# Fitting a nanobody to xyloside xylosyltransferase 1

The starting design is a nanobody that lays its third binding loop, CDR3, along a strand of xyloside xylosyltransferase 1. All structures and outcomes here are computed, and none comes from an experiment.

Target: MQKYFSKLYDYFSHVLFYFSIGLYRVLPGNFHRVILLDVDLKFTDDISKLYDRFKLFTDDNIIGIGREMQPVYRTLFTQYRNDHNGTRVGDPPPHGLPGFNSGVLLLDLDRMRDSKLYNSQLAEESLARLTGEFTFDGYLGDQDFYTLLGMKYPQLFHRLPCGWNRQLCRSKRRTGEEHIFDQYHRCDEEVKIYHGNCHAKFP

Starting design: QLQLVESGGGLVQAGGSLRLSCTASGSVIMMGWFRQGPGKEREFVASILTQIGSIYYVDSVKGRFTISRDNAKNTLYLQMNSLKSEDTAVYYCAALEPDGDVLLLHWGKGTRVTVSS

Folding the sequences together gives this model.
């Protein structure tokens, strides 16, 4: 049994903080905007088109990220969903908030450095309030942090179309609940990046 | 495909020293050491920006550990002095591989360090 919260004071010493959530603190100031990618990707279009999406950021956006394409957060937010009838939290697209997947990240490092809001959320007491507010029960990786933050402060995130992070993992597809899984997993857009998460084979 | 190969782990007595090495097979802009102790989450130890040599350490190792790099060999080192039993862990090399403003995060398989009292 391996699913534990790390103690909150230890969270900011984890690998994901320095190489994702806190990357803006360790890269020099001449890195302004970066794309951070998992290695299990297959491109079918030019990465420069993904980079151009920084131009689509609203004034409040600091991070570009795609949605989670499995019902992971439907499950992880079960207690919150039971306590808040009619909530969008954990619900499928287009109207729900299915959570984020961090396999493709657009990081505006300048805005992350300057965002008082984002930086205030990296304190232990802020993280404790955020996880408590959403009754989050699970391991807190970088995409879980982005997901929680996006539930409360969606203005920070530019949402990537699903074609820029088409996740192929189907490990959460349950017999008898295929119609629920399909609501999260469906991508009707042109695929530009396949994401072979959970060792899924590329088409 | 970038590969990261760690070496230099082993058994050492408290107060002793070890030097870890990690060789990258290609171009990187940041390399770092992480560690995972028994029953613990992986934690940051030290990193270096390869272009300008800026170095960062977690507080628990400052003054005891030194990160350095041999650019000609594309090799990262971690000199670990004054070792404590709390330093026992599998040590992982990580690197960011650049392609312009695109960064790919890679991990080595790790090297084990055991500090005996």
């Amino acid at each position: 049994m391996q699913k534990y919260f790390s103690k909150l004071y230890d969270y900011f010493s984890h690998v994901l903080f320095y190489f994702s959530i806190g990357l803006y603190r360790v890269l020099p100031g001449n890195f302004h905007r970066v794309i951070l990618l998992d290695v299990d990707l297959k491109f079918t279009d030019d990465i420069s088109k993904l980079y151009d999406r920084f131009k689509l950021f609203t004034d409040d956006n600091i991070i570009g990220i795609g949605r989670e394409m499995q019902p992971v957060y439907r499950t992880l937010f079960t207690q919150y969903r039971n306590d808040h009838n009619g909530t969008r939290v954990g619900d499928p697209p287009p109207h729900g908030l299915p959570g984020f997947n961090s396999g493709v990240l657009l990081l505006d490092l300048d805005r992350m450095r300057d965002s008082k809001l984002y930086n205030s959320q990296l304190a232990e007491e802020s993280l404790a309030r955020l996880t408590g507010e959403f009754t989050f029960d699970g391991y807190l990786g970088d995409q879980d942090f982005y997901t929680l933050l996006g539930m409360k402060y969606p203005q920070l995130f530019h949402r990537l179309p699903c074609g820029w992070n088409r996740q192929l993992c189907r490990s959460k597809r349950r017999t008898g609940e295929e119609h629920i899984f399909d609501q999260y997993h469906r991508c009707d857009e042109e695929v530009k990046i396949y994401h072979g998460n959970c060792h899924a084979k590329f088409p | 495909q970038l590969q990261l190969v760690e070496s230099g782990g082993g058994l050492v007595q408290a107060g002793g020293s070890l030097r870890l090495s990690c060789t990258a097979s290609g171009s990187v802009i940041m390399m770092g050491w992480f560690r995972q102790g028994p029953g613990k989450e992986r934690e940051f130890v030290a990193s270096i920006l390869t272009q300008i040599g800026s170095i960062y350490y977690v507080d628990s190792v400052k003054g005891r550990f030194t990160i350095s790099r041999d650019n000609a060999k594309n090799t990262l080192y971690l000199q670990m002095n004054s070792l404590k039993s709390e330093d026992t862990a599998v040590y992982y090399c990580a690197a960011l591989e650049p392609d312009g403003d695109v960064l790919l995060l890679h991990w080595g398989k790790g090297t084990r360090v055991t500090v005996s009292s």

Numbering is sequential along each chain, not by an antibody scheme. Residues belong to the binder unless marked as the target's.

Asp101 and Leu103 form backbone hydrogen bonds with the target strand at Ile35 and Leu37, and Asp101 also hydrogen-bonds to target Tyr51. Val102, Leu104, Leu105 and His106 cover nearby hydrophobic side chains. In CDR1, Ile29 meets target Phe31, while framework residues lie against target Val15, Tyr18 and Tyr139.

Each design is built from and compared with the best so far, called the reference.

## Design 1

Problem: What does Val102Leu, a longer side chain in CDR3, do to the starting design?

Solution: It is predicted to weaken binding. Valine touches target Ile35, Leu37 and Ile47, whereas leucine loses target Leu37. The pose shifts, taking Met30 and Leu96 off target Phe19 and adding contacts with target Phe17 and Tyr18. The compact valine may fit better, and it stays.

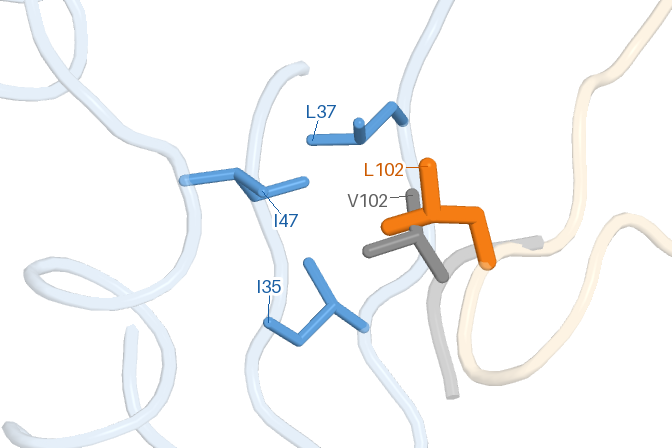
Val102Leu, with the old side chain gray, the new one orange, and target Ile35, Leu37 and Ile47 blue. Dashes in these pictures mark polar contacts in a single prediction; the discussion ignores those that don't recur across predictions.

## Design 2

Problem: How does Pro98Ala, earlier in CDR3, affect binding?

Solution: Predicted affinity rises, making this the reference. Neither residue has a lasting target contact, but the pose shifts: Leu103 gains target Leu36, and Phe34 loses target Val15. Removing proline's backbone constraint may let the loop settle against the strand.

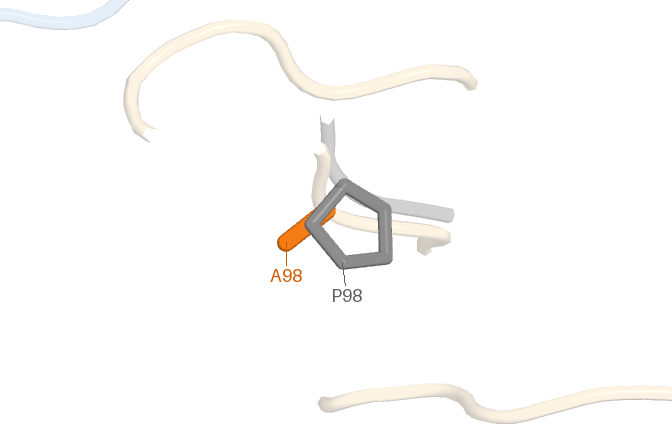
Pro98Ala, with no target residue near enough to draw.

## Design 3

Problem: What follows from Ile52Leu in CDR2 with Leu105His in CDR3?

Solution: Predicted affinity is about the same, so the reference stands. Position 52 makes no stable contact either way. Histidine, though more polar, preserves leucine's contact with target Phe19 and its backbone hydrogen bond to target Leu37.

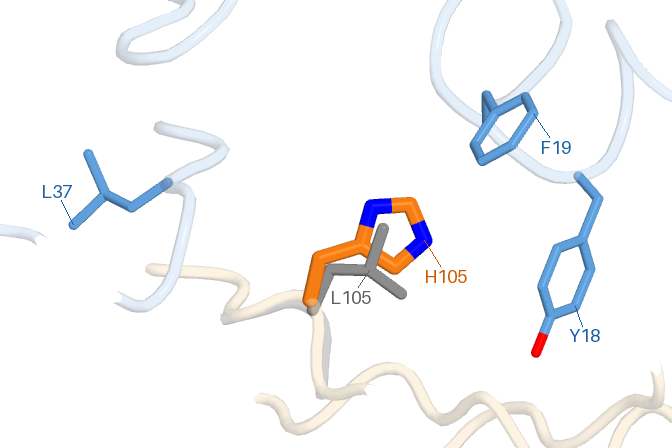
Leu105His beside target Tyr18, Phe19 and Leu37.

## Design 4

Problem: Ile29Leu, Leu49Ile and Asp101Leu alter all three loops. What is the effect?

Solution: The combination is expected to hurt and is dropped. Position 29 trades target Phe31 for a glancing contact with target Leu27, while position 49 still meets target Val26. Leu101 keeps the backbone bond and touches target Tyr51 but no longer hydrogen-bonds to it. Either loss could matter.

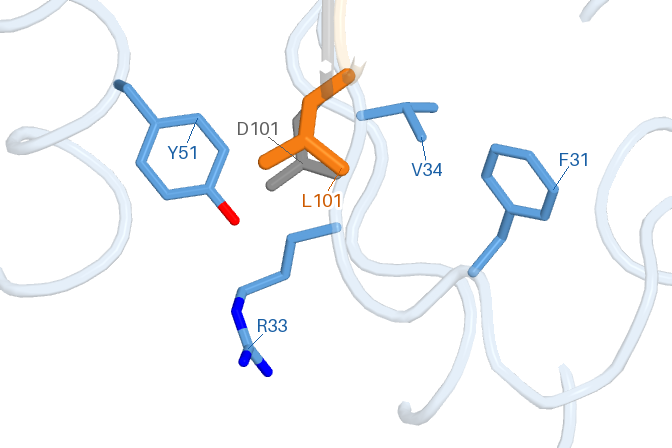
Asp101Leu among target Phe31, Arg33, Val34 and Tyr51.

## Design 5

Problem: How do Val28Ala and Ile29Leu in CDR1 fare with Leu105Asp?

Solution: Predicted affinity falls sharply, and the reference stays. No reliable pose emerges, so new contacts cannot be read. Leu105 lies against target Phe19 in the reference, and burying a charge there is plausibly costly, though the CDR1 mutations may contribute.

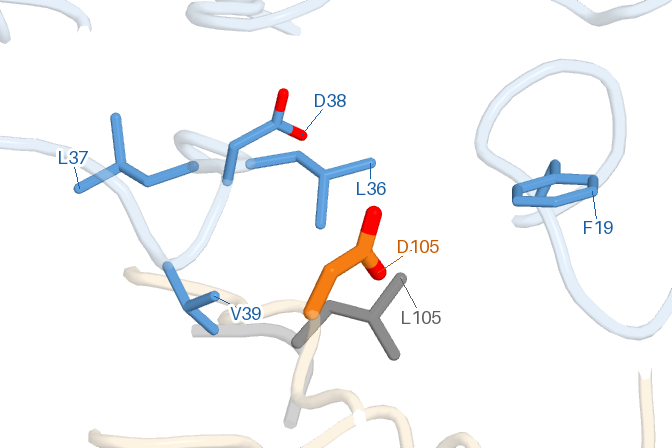
Leu105Asp with target Phe19, Leu36, Leu37, Asp38 and Val39.

## Design 6

Problem: Does Met30Ile, a branched replacement in CDR1, matter on its own?

Solution: Binding is predicted to change little, and the mutation is not kept. Both hydrophobic side chains only graze target Leu23 and Val26.

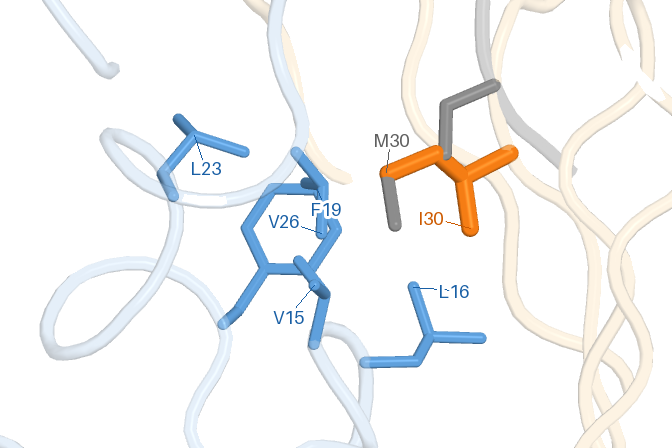
Met30Ile near target Val15, Leu16, Phe19, Leu23 and Val26.

## Design 7

Problem: What happens with Met30Pro, Asp101Gly and Val102Ile?

Solution: They are expected to reduce affinity greatly and are discarded. The binder cannot be placed with confidence. Glycine removes the side chain that meets target Tyr51 and may loosen the strand pairing, proline may distort CDR1, and isoleucine may crowd target Leu37 and Ile47. These possibilities cannot be separated.

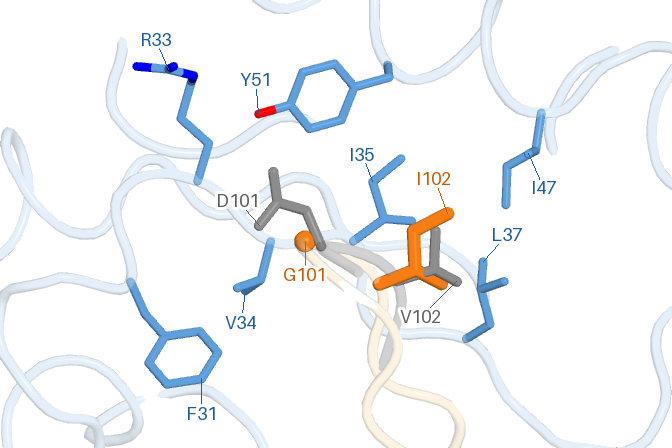
Asp101Gly and Val102Ile with target residues including Ile35, Leu37, Ile47 and Tyr51.

## Design 8

Problem: Met30Ile returns with Leu104Arg and Leu105Phe in CDR3. How does binding respond?

Solution: The set is predicted to strengthen binding and becomes the reference. Ile30 now rests against target Tyr18, and Arg104 keeps leucine's contact with target Leu37. Position 105 exchanges target Phe19 and the backbone bond to target Leu37 for target Tyr18 and Leu36. The aromatic ring may fill this hydrophobic patch better, but the credit belongs to the set.

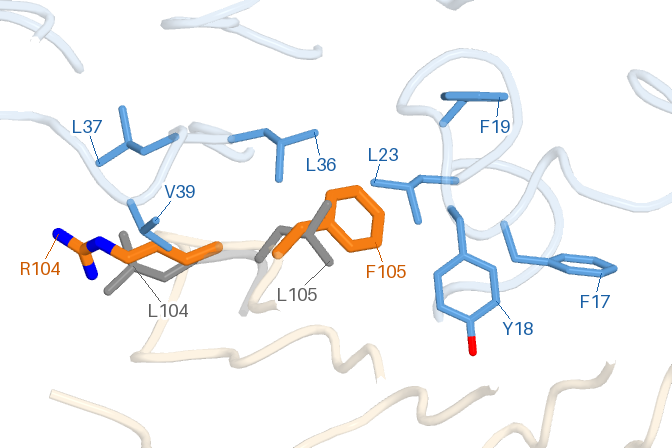
Leu105Phe and Leu104Arg with target residues including Tyr18, Phe19, Leu36 and Leu37.

## Design 9

Problem: What do Asp101Val and His106Tyr, both in CDR3, do together?

Solution: They are expected to enhance affinity, and both enter the reference. Asp101, which by now lacks its hydrogen bond to target Tyr51, touches target Val34. Valine meets that tyrosine instead and keeps the backbone bond to target Ile35. Tyr106 sits against target Val39, which histidine only brushes. Better nonpolar contact at either position could explain the gain.

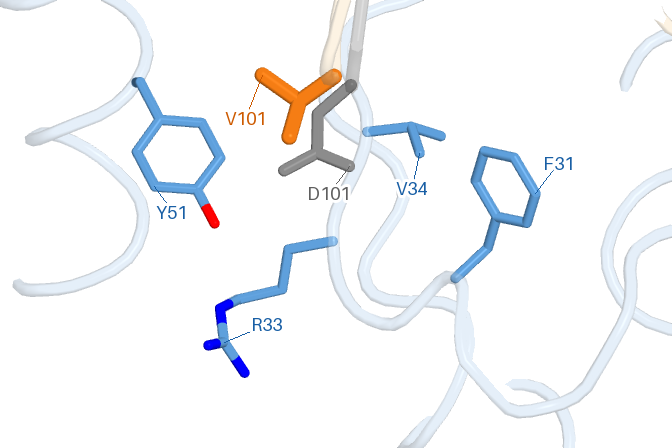
Asp101Val beside target Phe31, Arg33, Val34 and Tyr51.

## Design 10

Problem: How does CDR3 respond to Val101Pro, Arg104Phe and Tyr106His?

Solution: Predicted affinity falls, so none is kept. Pro101 retains a backbone bond to target Ile35 and contact with target Tyr51, and His106 still meets target Val39. The visible loss is at 104, where arginine spans target Leu37 and Val39 but phenylalanine reaches only the former.

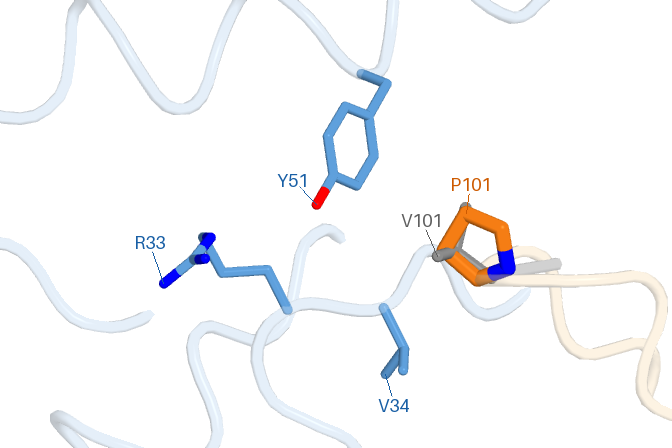
Val101Pro near target Arg33, Val34 and Tyr51.

## Design 11

Problem: What comes of Leu96Ile, at the base of CDR3, with Arg104Leu?

Solution: The pair is predicted to weaken binding greatly and is dropped. Ile96 keeps target Leu23 and adds target Phe19, but Leu104 loses target Val39. The pose shifts, moving Phe34 from target Tyr18 to target Phe19 and bringing Asp59 against target Asp10. Repulsion between these acids may deepen the loss.

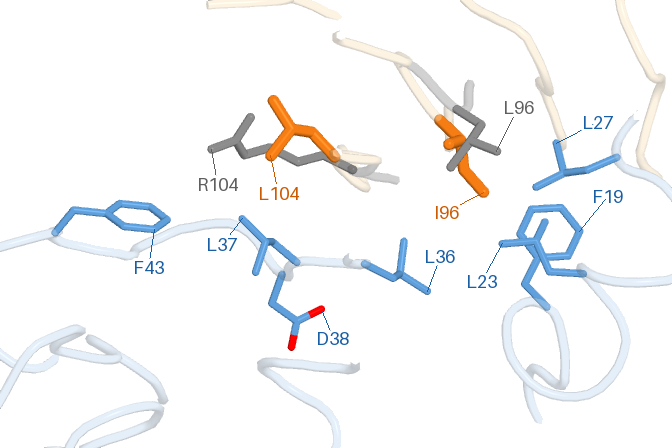
Leu96Ile and Arg104Leu with target residues including Phe19, Leu23 and Leu37.

## Design 12

Problem: What does Arg104Phe do alone?

Solution: It is expected to reduce affinity, so arginine stays. The ring keeps target Leu37 but loses target Val39. With the mutation isolated, this suggests that arginine's long, flexible, charged side chain suits the site better than a rigid hydrophobic one.

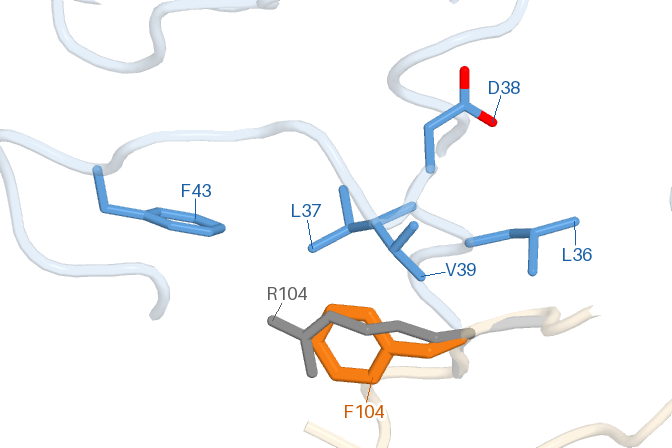
Arg104Phe beside target Leu36, Leu37, Asp38, Val39 and Phe43.

## Design 13

Problem: How does Arg104Phe fare alongside Leu49Val in CDR2?

Solution: Predicted affinity falls below that of the reference, which stands. Position 104 again loses target Val39, and the shorter Val49 only skims target Val26, which leucine contacts fully. Arg104Phe alone could account for the decline.

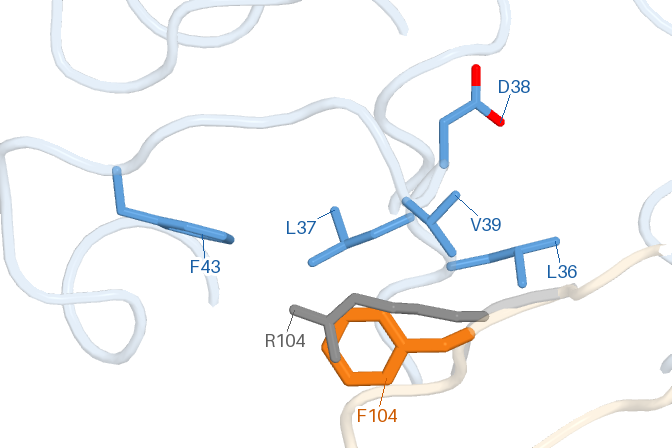
Arg104Phe with target Leu36 through Val39 and Phe43.

## Design 14

Problem: What is the effect of Met31Glu in CDR1 with Leu49Phe and Arg104Leu?

Solution: These mutations are expected to hurt and are set aside. Glu31 brings a charge to the edge of target Tyr18, whereas methionine has no lasting contact. Phe49 leaves target Val26 for target Phe17, and Leu104 loses target Val39. Any of these might contribute.

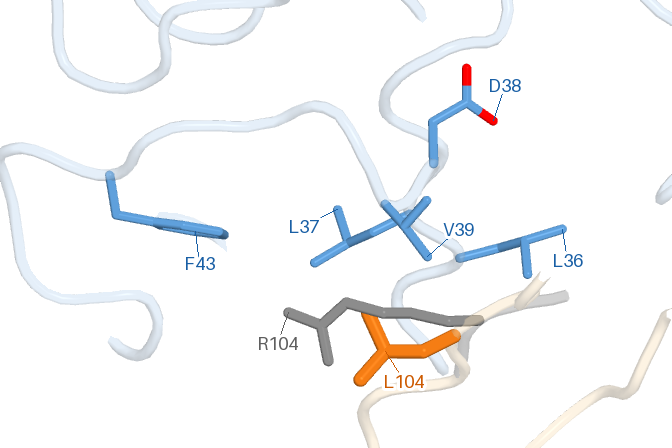
Arg104Leu near target Leu36, Leu37, Asp38, Val39 and Phe43.

## Design 15

Problem: Tyr56Leu, just after CDR2, joins Val102Leu and Arg104Phe. What results?

Solution: The combination is predicted to weaken binding, leaving the reference in place. Position 56 swaps a faint contact with target His14 for a fuller one with target Tyr9. Leu102 trades target Leu37 for target Ile35, and Phe104 loses target Val39. Both CDR3 mutations are unfavorable alone, so the effect of Tyr56Leu is unclear.

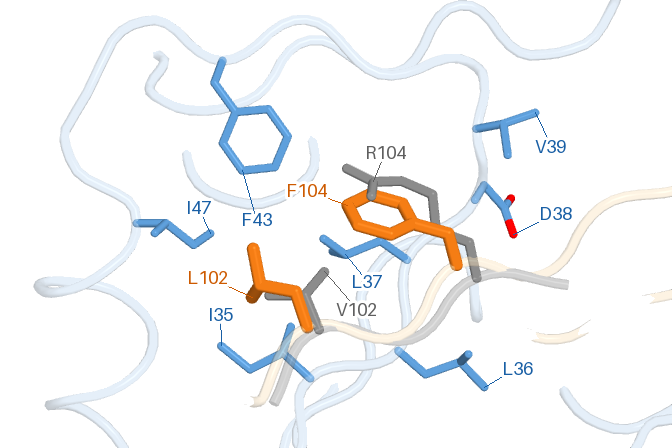
Arg104Phe and Val102Leu with target residues including Ile35, Leu37, Val39 and Ile47.

## Design 16

Problem: Ala95Tyr and Val101Trp put aromatic rings into CDR3. How does the design fare?

Solution: Predicted affinity falls, and neither is kept. Trp101 preserves the backbone bond and the contact with target Tyr51 while also pressing against target Ile35 and Ile47. Position 95 makes no stable contact either way. The contacts do not explain the loss, though either bulky ring might strain the loop.

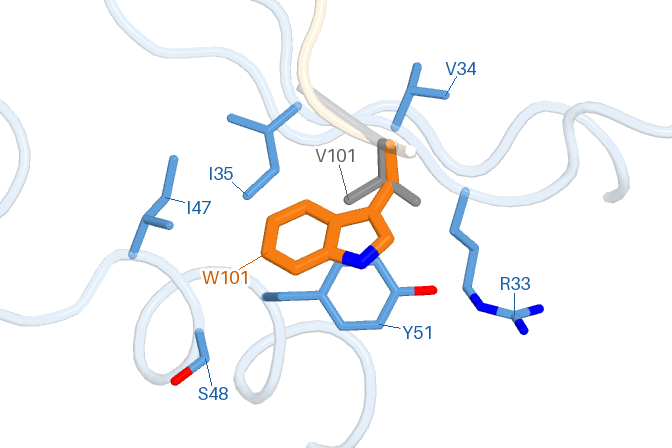
Val101Trp among target Arg33, Val34, Ile35, Ile47, Ser48 and Tyr51.

## Design 17

Problem: What do Leu49Ile, Phe105Leu and Tyr106His do together?

Solution: They are expected to reduce affinity, and the reference holds. Ile49 and His106 still meet target Val26 and Val39, respectively. Phe105 lies against target Phe17 and Leu36 in the reference, while leucine touches target Tyr18 instead. Asp59 also approaches target Asp10. The lost ring contacts and the like charges are both plausible causes.

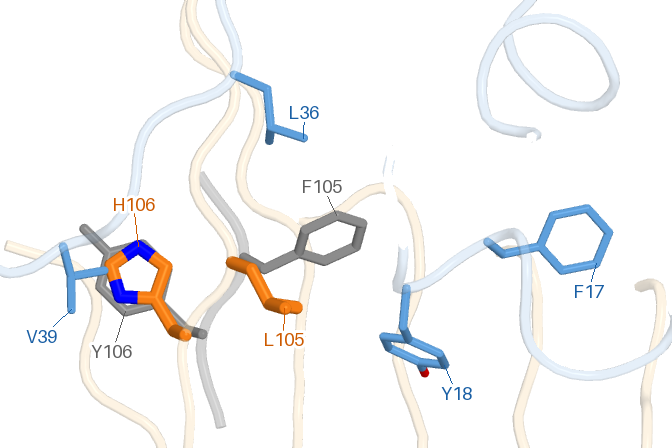
Phe105Leu and Tyr106His beside target Phe17, Tyr18, Leu36 and Val39.

## What the target wants from a binder

The best overall is design 9, which carries Met30Ile, Pro98Ala, Asp101Val, Leu104Arg, Leu105Phe and His106Tyr. It is predicted to bind far better than the start, with moderate confidence in its modelled interface.

Final design: QLQLVESGGGLVQAGGSLRLSCTASGSVIIMGWFRQGPGKEREFVASILTQIGSIYYVDSVKGRFTISRDNAKNTLYLQMNSLKSEDTAVYYCAALEADGVVLRFYWGKGTRVTVSS

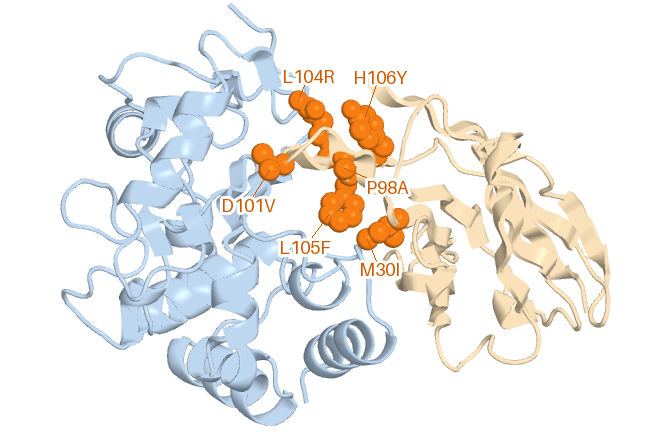
The final complex, with the target pale blue, the binder pale orange and the mutated side chains as orange spheres.

The predictions favor a CDR3 whose backbone pairs with target Ile35 and Leu37 through positions 101 and 103, with Leu103 covering target Val34 and Leu36. Single mutations support alanine over proline at 98, valine over leucine at 102, and arginine over phenylalanine at 104, where it reaches target Leu37 and Val39.

Combined mutations support a small hydrophobic residue at 101 against target Tyr51, phenylalanine at 105 against target Phe17 and Leu36, and tyrosine at 106 against target Val39. Around this core, the nonpolar Ile29, Ile30, Phe34, Leu49 and Leu96 cover target Phe31, Phe17, Tyr18, Val26 and Leu23, respectively.

The predictions disfavor replacements at 104 that give up target Val39. On weaker evidence, drawn from combinations, they also caution against aspartate at 105, glycine or tryptophan at 101, and poses that bring Asp59 close to target Asp10.